The target is a YlbF family regulator from a Clostridiales bacterium. Its binding site is a largely helical surface, rich in tyrosines and aliphatic side chains, together with a loop near the C-terminus.

Target sequence: MPEEKTTETAILQMAGSLGRLIREDERYAKLTAAQNAYREDEELNRLIAEYNAQQTALSAAYAEKDRDNDAIRSIDARINTLYMEITENENYKNYVEAKELFDALISEVNDEIMFNITGEYPHHCGGECSGCSGCG

The starting binder is a nanobody of 119 residues, numbered sequentially along the chain: QVKLQESGGGLVQPGESLTLSCAVSVRLDSLSSVGWYRQAPGKQREMVASILLEILTRYLDSVKGRFTVSRDNTKNTVKLQMNSLKPEDTAIYYCNARRSGGGSSYDYWGQGTQVTVSS

At the outset, CDR2 supplies most of the interface. Binder L53, I55 and L56 rest against the helices, and binder T57 makes backbone hydrogen bonds with target Y51 and Q55. In the binder's framework, K64 forms a salt bridge with target D76. All structures and effects on binding described here are computed rather than measured. Each step makes replacements in the baseline, the best binder so far.

## Step 1: Y106F

In simulations of the complex, the Y106F variant is predicted to bind about as favorably as the baseline. Either ring lies against target H124, suggesting that the hydroxyl of this CDR3 tyrosine contributes little. The baseline keeps tyrosine.

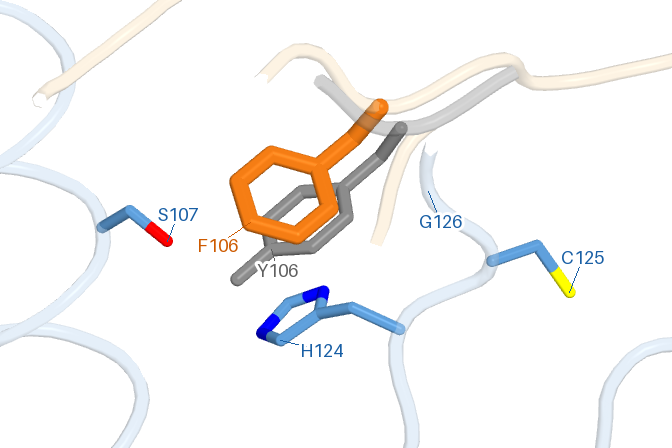
Y106F, with the old side chain in gray, the new one in orange, and target S107, H124, C125 and G126 in blue. Here and below, any dashes link polar atoms that lie close in one sampled model; the text goes by what most predictions agree on, which may be fewer bonds.

## Step 2: L56K

L56K against the baseline is a tie in predicted binding. The CDR2 leucine nestles among target Y51, Y83 and I86, whereas lysine only grazes target Y83 and Y92. The binder adopts a different pose, which may offset the lost hydrophobic packing. Leucine stays.

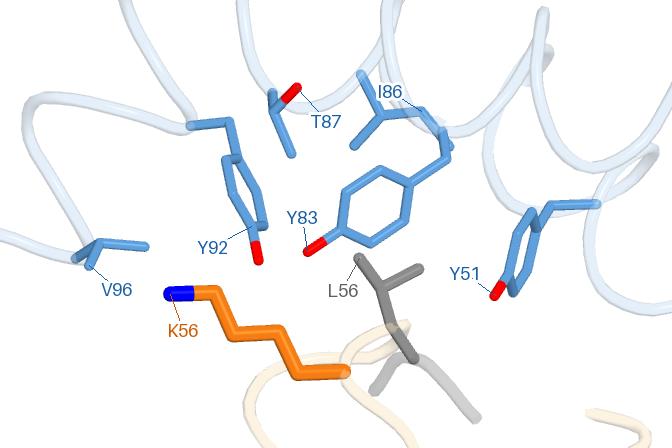
L56K among target Y51, Y83, I86 and Y92.

## Step 3: S100D

All told, the S100D variant is predicted to bind more weakly. The CDR3 serine lies at the fringe of target E100, D103 and A104, and the variant cannot be placed reliably. Repulsion between aspartate and the two target carboxylates is a plausible cause. Serine is retained.

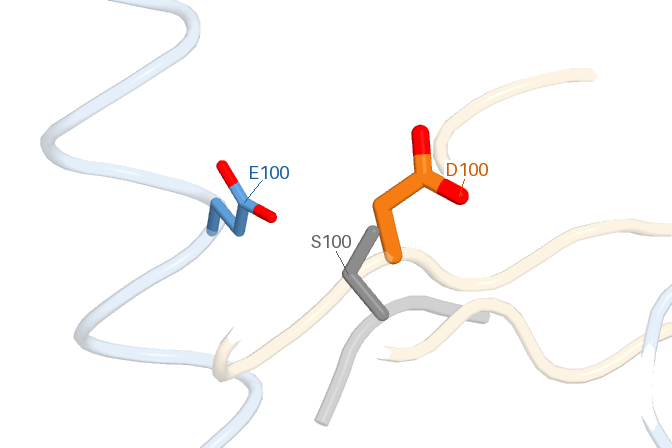
Binder replacement S100D beside target E100.

## Step 4: L56W

Applied to this binder, L56W is predicted to be detrimental to binding. Leucine fits against target Y51, Y83 and I86, but no dependable arrangement emerges with tryptophan. The rigid indole may be too bulky, where flexible lysine can adapt. The replacement is dropped.

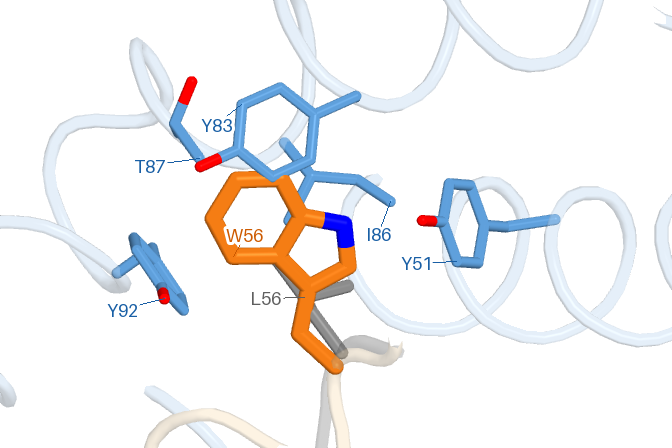
L56W laid onto the earlier design's pose, with target Y51, Y83, I86 and Y92.

## Step 5: R58Y

In simulations, the R58Y variant is predicted to bind less favorably than the baseline. This CDR2 arginine leans on target Y83, while the variant's position is uncertain. Arginine's reach or positive charge may suit that aromatic neighbor better than a second ring does. Arginine remains.

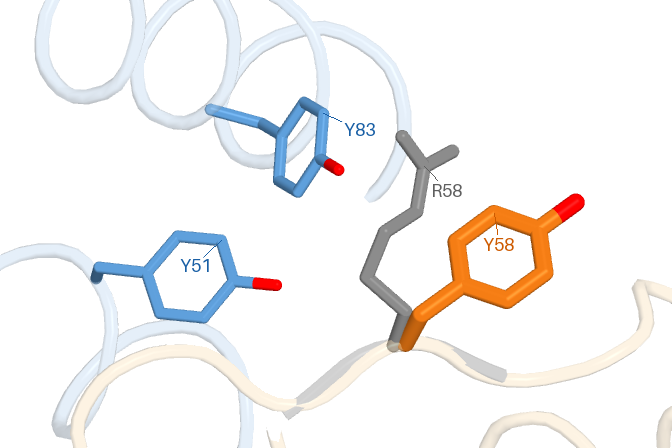
R58Y near target Y51 and Y83.

## Step 6: L53G/R58Y

Between L53G/R58Y and the baseline, the predicted advantage goes to the baseline. Before the change, binder L53 touches target Y95, V96 and K99, and binder R58 touches target Y83; afterward, the placement is unreliable. Glycine removes a hydrophobic side chain, but R58Y is unfavorable alone, so glycine's share is unknown. Neither is kept.

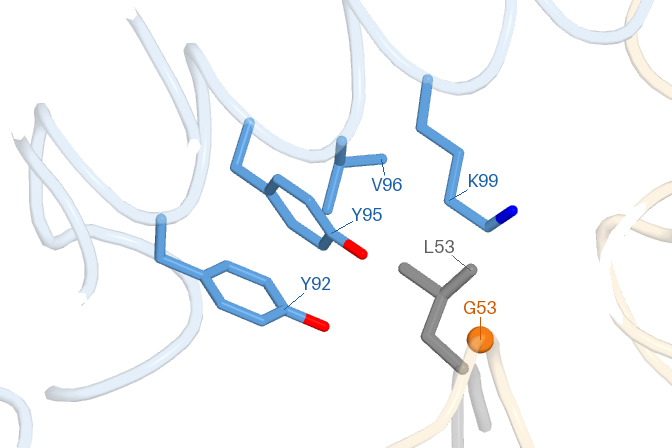
L53G with target Y92, Y95, V96 and K99.

## Step 7: D107T

Overall, the D107T variant is expected to bind much as the baseline does. The CDR3 aspartate only brushes target C125 and G127, and threonine finds no lasting partner as the pose shifts. The position appears peripheral, and the baseline stands.

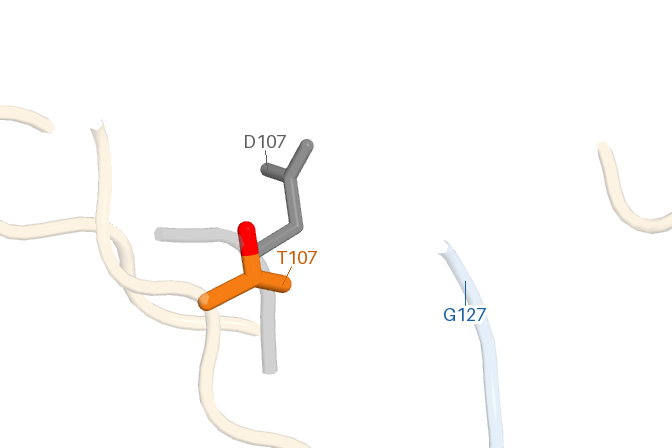
D107T near target G127.

## Step 8: L53F

In this binder, L53F is predicted to benefit binding. Leucine contacts target Y95, V96 and K99, whereas phenylalanine lies against target V96, K99 and E100. The broader ring plausibly covers more of the valine and the hydrocarbon stems of the charged residues.

The pose also shifts: binder I55 gains packing against target Y92, and binder Y108 a hydrogen bond to target H124. Part of the benefit may therefore be indirect. L53F enters the baseline.

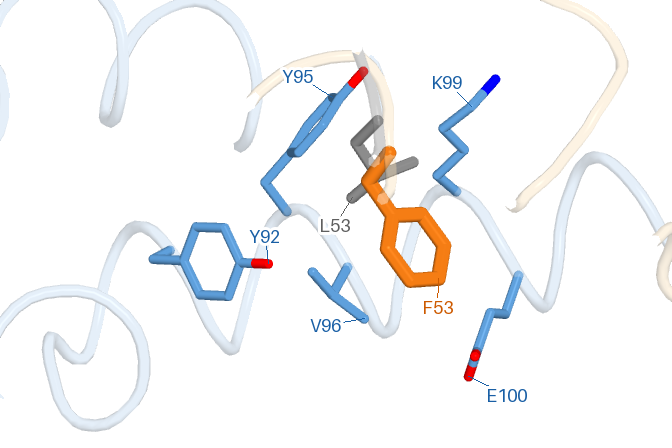
L53F with target Y92, Y95, V96, K99 and E100.

## Step 9: G101Q

In the simulated complex, the G101Q variant is predicted to bind about as favorably as the baseline. The CDR3 glycine scarcely reaches target A104 and S107. Glutamine settles against target S107 and H124 and hydrogen-bonds to the histidine. These added contacts do not explain the tie, and the baseline is unchanged.

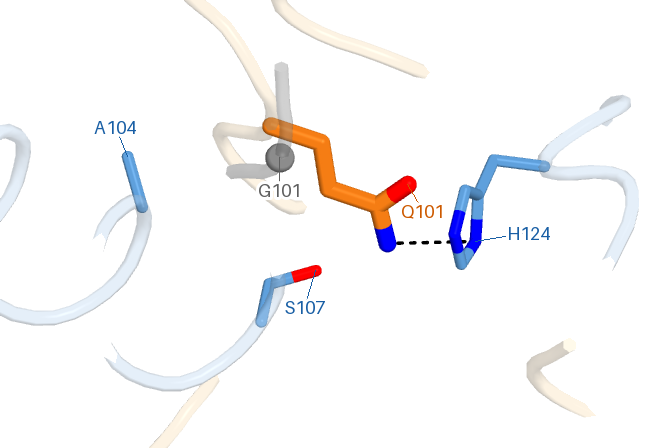
G101Q with target A104, S107 and H124.

## Step 10: L52E

Set against the baseline, L52E has the advantage in predicted binding. This CDR2 leucine makes only glancing contact with target Y83, whereas glutamate hydrogen-bonds to it. A carboxylate is a good acceptor for a tyrosine hydroxyl, which may explain the gain. Elsewhere, binder W109 comes to rest on target C132. L52E is carried forward with L53F.

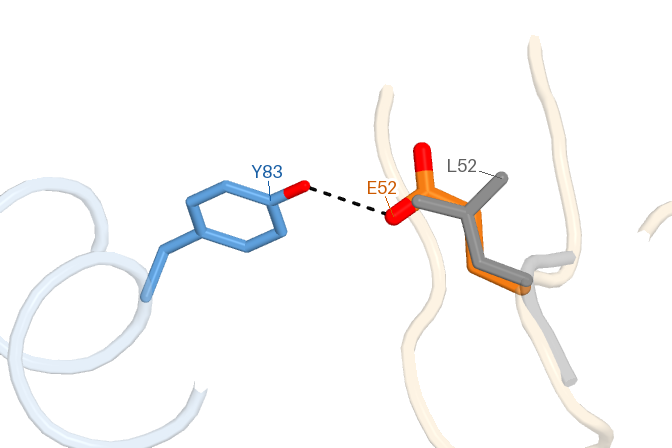
L52E beside target Y83.

## Step 11: L56W/Y106Q

All told, the L56W/Y106Q variant is predicted to bind far more weakly. In the baseline, binder L56 sits among target Y51, Y83, I86 and Y92, and binder Y106 covers target H124, C125 and G126. The variant has no trustworthy placement. Crowding by tryptophan would agree with step 4, though losing the CDR3 ring may also matter. Both replacements are discarded.

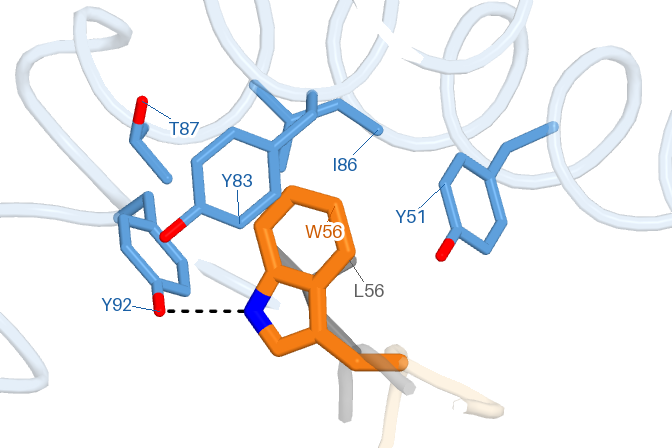
L56W among target Y51, Y83, I86 and Y92.

## Step 12: E52W

Applied to the baseline, E52W is predicted to be highly detrimental to binding. The hydrogen bond to target Y83 disappears, and tryptophan merely skims target Y92. As the pose shifts, binder I55 leaves target Y95, and binder T57 loses its backbone hydrogen bond with target Q55.

Binder D61 also moves away from the like charge of target D76, but any relief seems outweighed by the disturbance to CDR2. Glutamate stays.

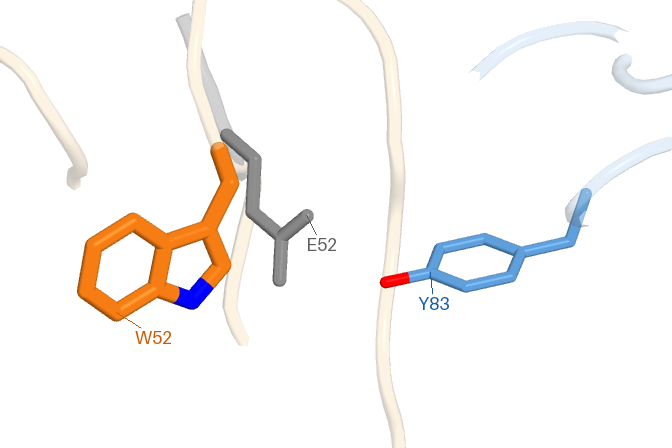
E52W beside target Y83.

## Step 13: S30R/G101Q

In simulations, the S30R/G101Q variant is predicted to bind more favorably than the baseline. In CDR1, serine hardly meets target K99 and D103. Arginine forms a salt bridge with target D103 and lies along target F102 and I106, although it is close to the positive target K99. In CDR3, glutamine replaces glycine's faint contacts with packing against target S107, E108 and H124 and hydrogen bonds to target D111 and H124.

Binder E54 gains a hydrogen bond to target Y95 and binder R99 meets target S107, while binder W109 loses its packing against target C132. The tie in step 9 hints that arginine matters, but that baseline differs and S30R is not tested alone. The pair shares the credit, and both are adopted.

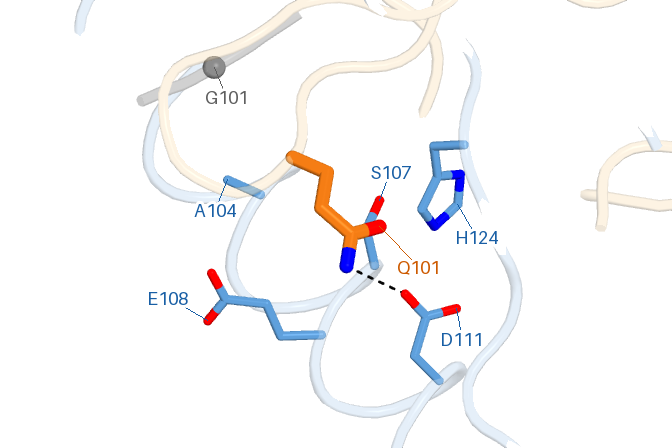
G101Q, with the old binder laid onto the new pose, near target S107, E108, D111 and H124.

## Step 14: E54Q/Y106V

E54Q/Y106V against the baseline is a draw in predicted binding. Glutamine in CDR2 gives up the hydrogen bond to target Y95, and valine keeps contact with target H124 but not C125 or G126. Binder R30, F53 and Q101 lose interactions with target F102, K99 and H124, respectively, while binder S100 gains packing against target A104. The contacts do not show why these losses are tolerated. The baseline stands.

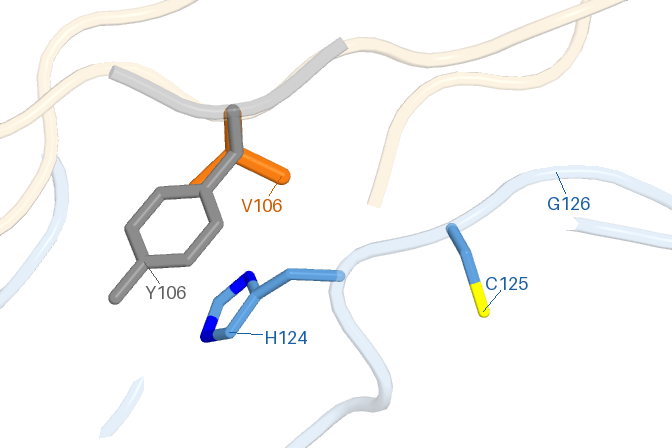
Y106V with target H124, C125 and G126.

## Step 15: R30W/S105H

On balance, the R30W/S105H variant is expected to bind more weakly. Tryptophan keeps contact with target I106 but loses target F102 and the salt bridge to target D103. In CDR3, serine lightly touches target G126 and G127, whereas histidine rests against target E100 and hydrogen-bonds to it. Binder E54 also loses its bond to target Y95. The missing salt bridge is a plausible cause, but the two effects cannot be separated. Neither replacement is kept.

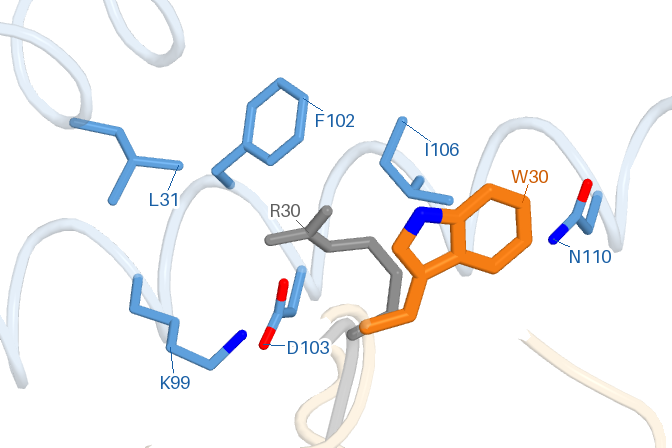
R30W with target K99, F102, D103 and I106.

## The resulting design

The best design carries S30R/L52E/L53F/G101Q. It is predicted to bind far more favorably than the starting nanobody, and its interface is modelled with confidence.

Final sequence: QVKLQESGGGLVQPGESLTLSCAVSVRLDRLSSVGWYRQAPGKQREMVASIEFEILTRYLDSVKGRFTVSRDNTKNTVKLQMNSLKPEDTAIYYCNARRSQGGSSYDYWGQGTQVTVSS

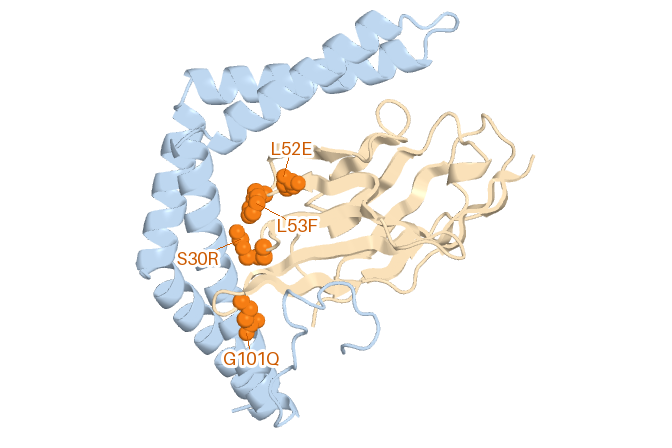
The whole final complex, with the target in pale blue, the binder in pale orange, and side chains that differ from the start as orange spheres.

The predictions favor a binder anchored on the helices by CDR2. That means an aromatic ring at binder position 53, aliphatic side chains at 55 and 56 among the target's tyrosines, and glutamate at 52 and arginine at 58 against target Y83. The backbone hydrogen bonds of binder T57 and the salt bridge of binder K64 appear in both the starting and final interfaces, though neither position is varied.

Beyond this core, the predictions favor long polar side chains in combination: binder R30 facing target D103, with binder Q101 reaching target D111 and H124. Binder positions 54, 106 and 107 appear more forgiving. The changes to avoid are tryptophan at binder position 52 or 56, tyrosine at 58, the R30W/S105H pair, and aspartate at 100, where the target already presents negative charge.